Mutating a nanobody against a Pseudomonadota acyltransferase

The target was an acyltransferase from Pseudomonadota, or possibly one domain of it.

Target sequence: TNVRHADVSLGKQVIVGSGSVILPGIKLYDGAAIGALSMVTKNCDAFGVYLGAPAKKIKERKRDLLNLELEIKN

Starting nanobody: DVQLVESGGGLVQPGGSLRLSCAASGDISNILADGWYRQAPGKQRELVATIYSDGSIQYADSVKGRFTISRDNAKNTVYLQMNSLRPEDTAVYYCNAFKRISDYLEVDYWGQGTLVTVSS

All structures and binding outcomes here were computed rather than measured.

1. The first design changed the nanobody's Y to F at position 52, in CDR2. The tyrosine had rested against target K56 and I58 and hydrogen-bonded to the L51 backbone. Predicted binding was essentially unchanged, so the starting nanobody remained the running best. Phenylalanine touched all three residues without that bond, suggesting the hydroxyl was dispensable.

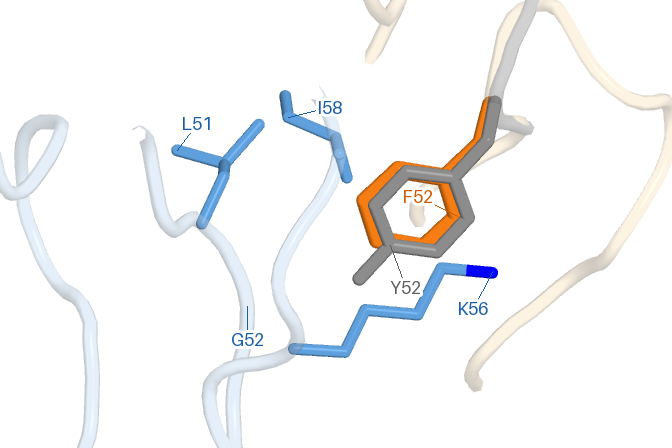
Y to F at position 52, with the old side chain gray, the new one orange, and target L51, G52, K56 and I58 blue. Only one of the repeated predictions is pictured each time, with dashes for its possible hydrogen bonds; a bond that most other predictions lack is treated as absent in the text.

2. Next came V to R at position 107, a CDR3 site with no lasting target contact. Expected affinity stayed about level, and the mutation was dropped. Arginine found no steady partner either, which probably explained the indifference.

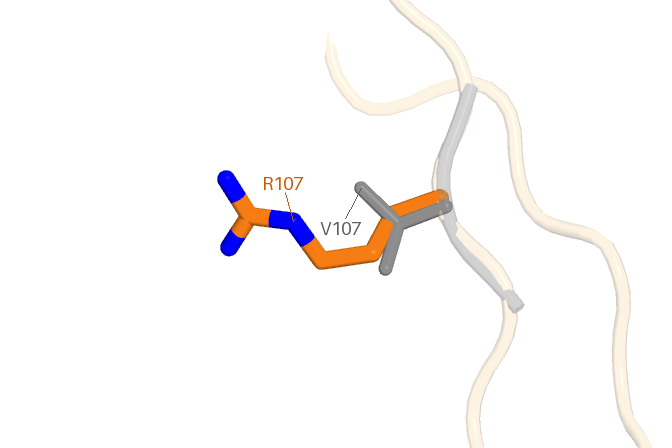
V to R at position 107, with no target residue near enough to draw.

3. This design combined A to L at position 33 in CDR1 with R to Y at position 100 and D to L at position 108 in CDR3. The alanine had grazed target L51, the arginine had lain against target K59 and bonded to the E60 backbone, and the aspartate had bonded to the target's A36 backbone. The predicted loss was large, and the set was discarded. No reliable binding geometry emerged, and no single mutation could be blamed.

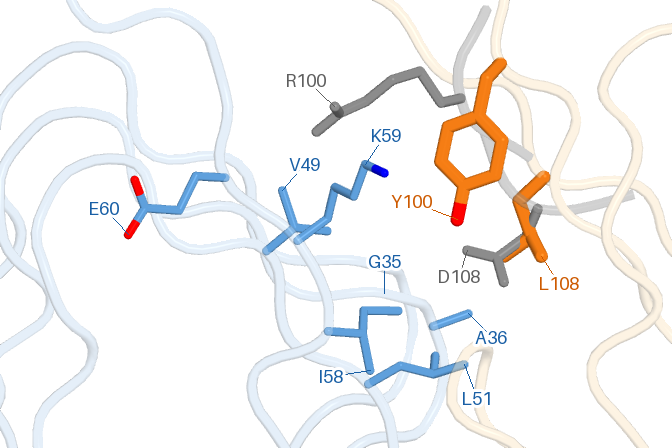
R to Y at position 100 and D to L at position 108, overlaid on the earlier pose near target A36, K59 and E60.

4. Y to F at position 52 returned, alongside F to L at position 98 and L to S at position 105, both in CDR3. Binder Y52 had contacted target L51, K56 and I58; binder F98 had covered target G35, V49, L51 and I58; binder L105 had only brushed target I15 and R61. Predicted binding was far weaker, and the running best stood. The complex could not be modelled with confidence. Shrinking F98 on its hydrophobic patch was a plausible cause, though never tested alone.

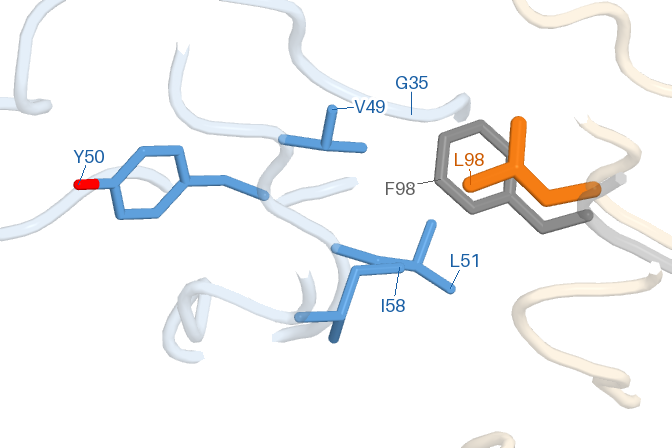
F to L at position 98, with target G35, V49, L51 and I58.

5. Three CDR3 mutations came together: R to S at position 100, Y to K at position 104 and D to M at position 108. The arginine had sat beside the like-charged target K59, the tyrosine had contacted target R61, K62, D64, L65 and L68, and the aspartate had bonded to target A36. The combination was predicted to stabilize the complex and became the running best. Serine hydrogen-bonded to target K59, lysine formed a salt bridge with target D64, and methionine lay over target G35 and A36. Binder S102 and E106 also gained bonds to K59. Relieving charge repulsion may have helped, but the credit belonged to the set.

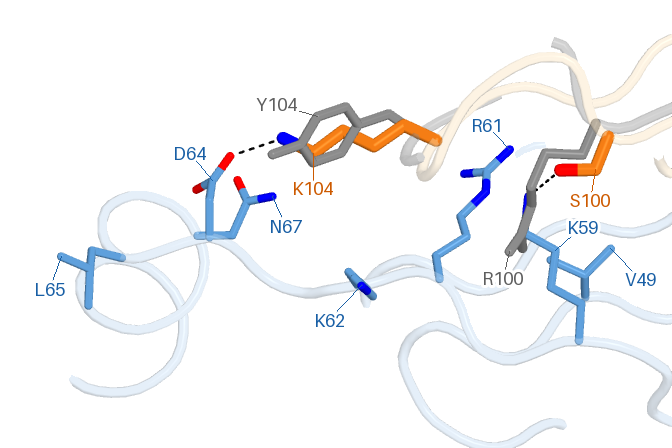
Y to K at position 104 and R to S at position 100, with target K59, R61 and D64.

6. In CDR1, L to F at position 32 replaced a leucine nestled against target I58 and K59. This was expected to reduce affinity sharply and was not kept. The ring reached the same residues, but binder S102 lost its bond to target K59, and binder K104 its salt bridge with target D64. The extra bulk may have disturbed CDR3.

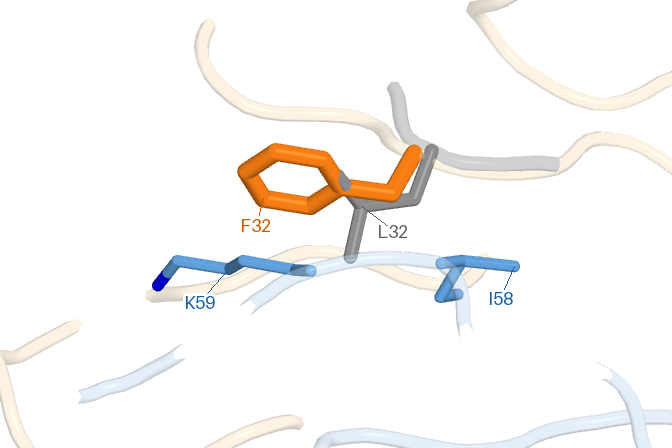
L to F at position 32, with target I58 and K59.

7. E to F at position 106 replaced a CDR3 glutamate that had touched target V49 and formed salt bridges with K59 and R61. Predicted binding was weaker, so glutamate stayed. Phenylalanine kept those neighbours, reached target L70 and made backbone bonds with E71 and K73, while binder S100, S102 and K104 lost hydrogen bonds. The added contact apparently could not repay the lost charge pairing.

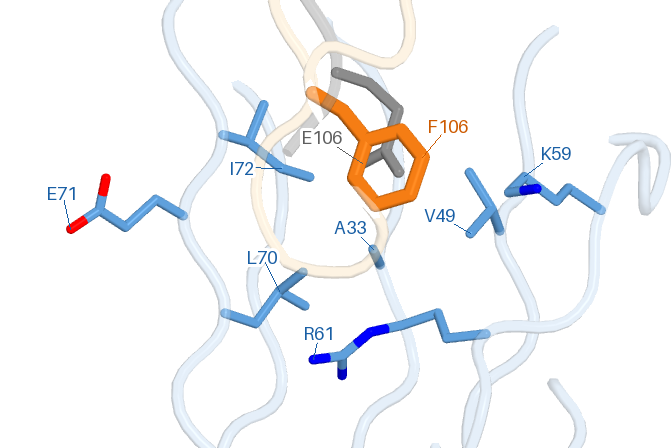
E to F at position 106, with target V49, K59, R61, L70 and E71.

8. The neighbouring leucine, only lightly in contact with target K59 and R61, was mutated next: L to D at position 105. There was no clear predicted gain or loss, and the running best held. The aspartate bonded to target K59 through its backbone, so its charge seemed to add little.

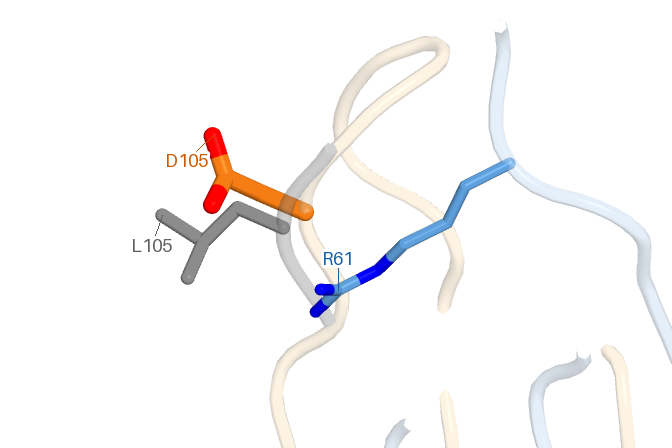
L to D at position 105, with target R61.

9. Y to G at position 52 removed the side chain that had met target L51, K56 and I58. It was predicted to destabilize the complex severely and was set aside. The nanobody had no dependable placement. Since phenylalanine had been tolerated, the ring was probably what mattered.

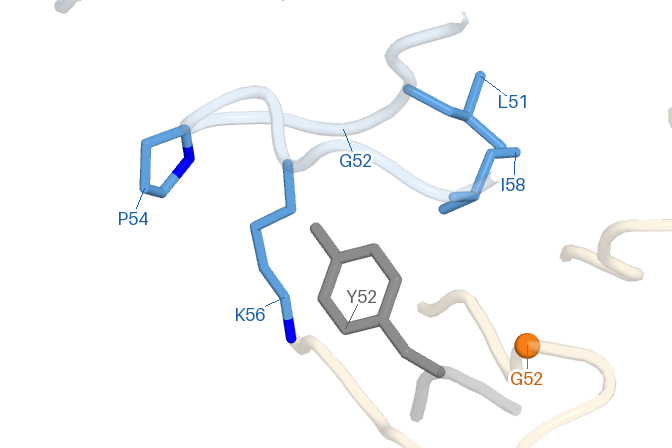
Y to G at position 52, with target L51, K56 and I58.

10. E to D at position 106 shortened the acid lying against target V49 and paired with K59 and R61. Predicted binding was stronger, making this the running best. Aspartate kept both salt bridges and added a backbone bond with target E71, while binder D103 gained contacts with target K59, R61 and K62. The shorter side chain may have drawn the loop closer while preserving its charge.

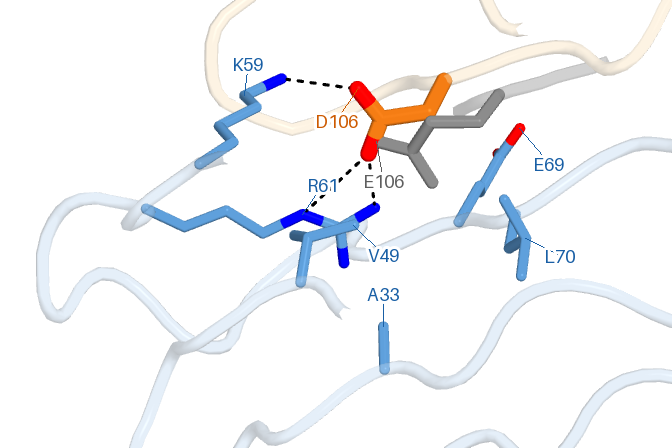
E to D at position 106, with target V49, K59 and R61.

11. With S to G at position 100, the nanobody gave up a side chain that had touched and hydrogen-bonded to target K59. A large predicted loss followed, and serine was retained. Glycine made no stable contact, the nanobody shifted, and binder S102 and D103 also lost their bonds to K59. Both the missing hydroxyl and glycine's flexibility could have contributed.

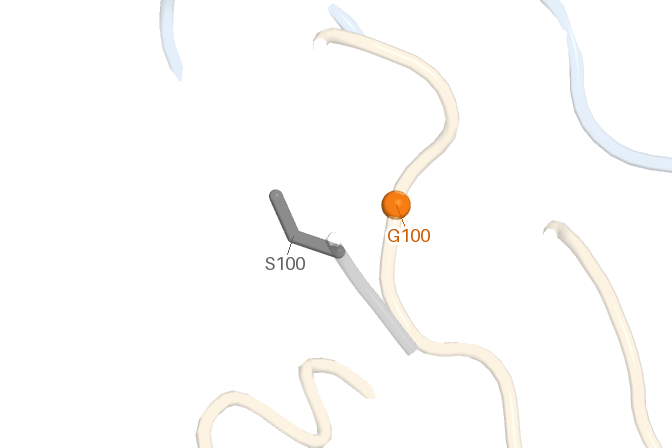
S to G at position 100, with the old binder overlaid on the new pose and no target residue near enough to draw.

12. Y to V at position 52 put a branched hydrophobic residue where the tyrosine had met target L51, K56 and I58. Expected affinity fell steeply, leaving the running best in place. Valine reached only I58, and binder D103 lost bonds to target K59 and K62. The site seemed to need an aromatic ring's breadth as well as its hydrophobicity.

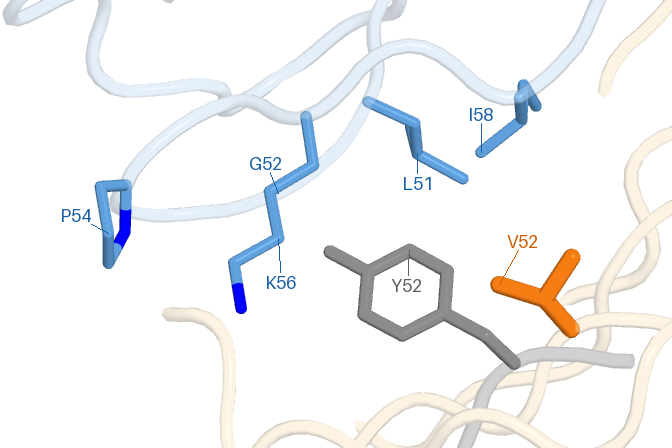
Y to V at position 52, with target L51, K56 and I58.

13. This design joined L to F at position 32, D to G at position 103 and L to V at position 105. Binder L32 had touched target I58 and K59, the aspartate had engaged target K59, R61 and K62, and binder L105 had leaned on target E71. Predicted binding was much weaker, and none was kept. The modelled arrangement was too uncertain to read contacts from. Phenylalanine at 32 had been costly alone and might have sufficed here.

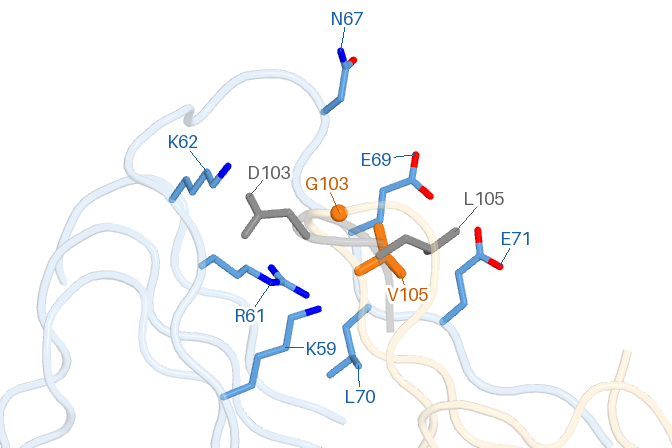
D to G at position 103 and L to V at position 105, overlaid on the earlier pose near target K59, R61, K62 and E71.

14. L to S at position 105 was now made alone, replacing the leucine against target E71. It was expected to enhance affinity and joined the running best. Serine hydrogen-bonded to target E69 and, through its backbone, to K59. Binder D103 rearranged its contacts, and framework D1 gained a salt bridge with target K73. A small hydrogen-bond donor plausibly suited the acidic E69 better than leucine or aspartate, although aspartate had been tried in an earlier background.

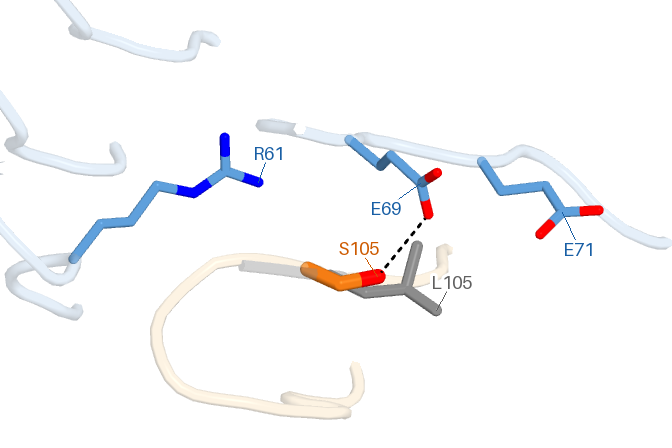
L to S at position 105, with target R61, E69 and E71.

15. S to R at position 102, S to K at position 105 and M to S at position 108 came together. Both serines had bonded to target K59, the second also to E69. The methionine had covered target G35, A36, L51 and I72, with backbone bonds to E71 and K73. The trio was predicted to destabilize the complex greatly and was dropped. None of the new residues held a contact, and the nanobody moved, bringing its I101 against target I15, A33 and I34. Added positive charge near K59, lost hydrophobic contact, or both may have been responsible.

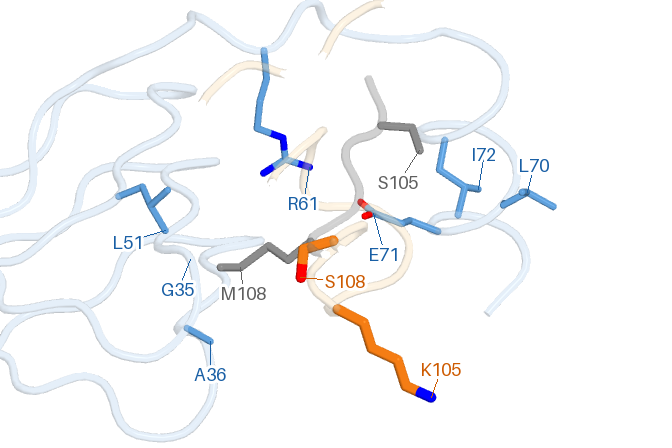
M to S at position 108 and S to K at position 105, with target G35, A36, L51, R61 and I72.

16. F to Y at position 98 added a hydroxyl to the ring seated among target V49, L51, I58 and L70. The result was a large predicted loss, so phenylalanine stayed. Tyrosine lost the L70 contact, and binder K104 let go of target K62 and L66. A polar group was probably unwelcome in this hydrophobic patch.

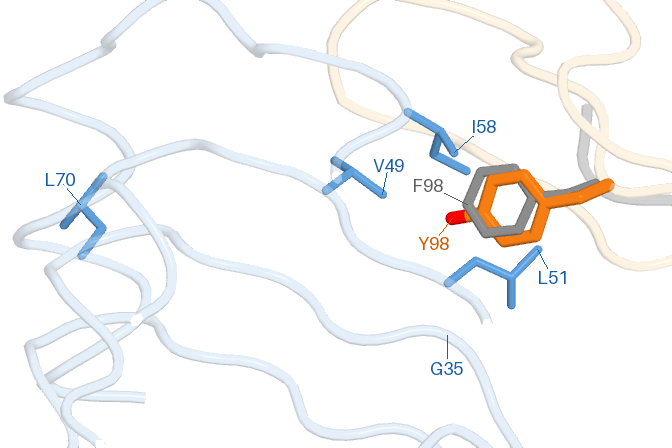
F to Y at position 98, with target V49, L51, I58 and L70.

The best overall was design 14, with far stronger predicted binding than the start and a confidently modelled interface. It carried R to S at position 100, Y to K at position 104, L to S at position 105, E to D at position 106 and D to M at position 108, all in CDR3.

Final sequence: DVQLVESGGGLVQPGGSLRLSCAASGDISNILADGWYRQAPGKQRELVATIYSDGSIQYADSVKGRFTISRDNAKNTVYLQMNSLRPEDTAVYYCNAFKSISDKSDVMYWGQGTLVTVSS

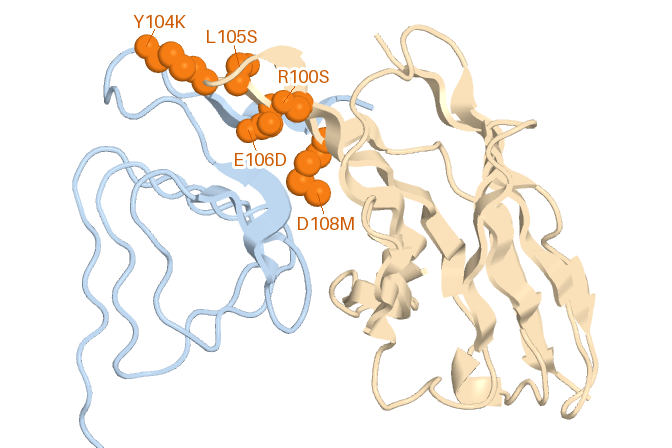
The final complex, with the target pale blue, the binder pale orange and the mutated side chains as orange spheres.

For this target, the predictions favored a hydrophobic core on the binder: F98 against target V49, L51, I58 and L70, an aromatic ring at 52 beside target K56 and I58, and leucine at 32. Around it they favored a small polar residue at 100 for target K59, serine at 105 for target E69, and a short acid at 106 for target K59 and R61. Binder K104, paired with target D64, and binder M108, over target G35 and A36, fitted too, though neither was tested alone. The predictions argued against removing the ring at 52, enlarging 32, adding a hydroxyl at 98, placing glycine at 100 or trading the acid at 106 for a ring, and, less certainly, against positive charge near target K59.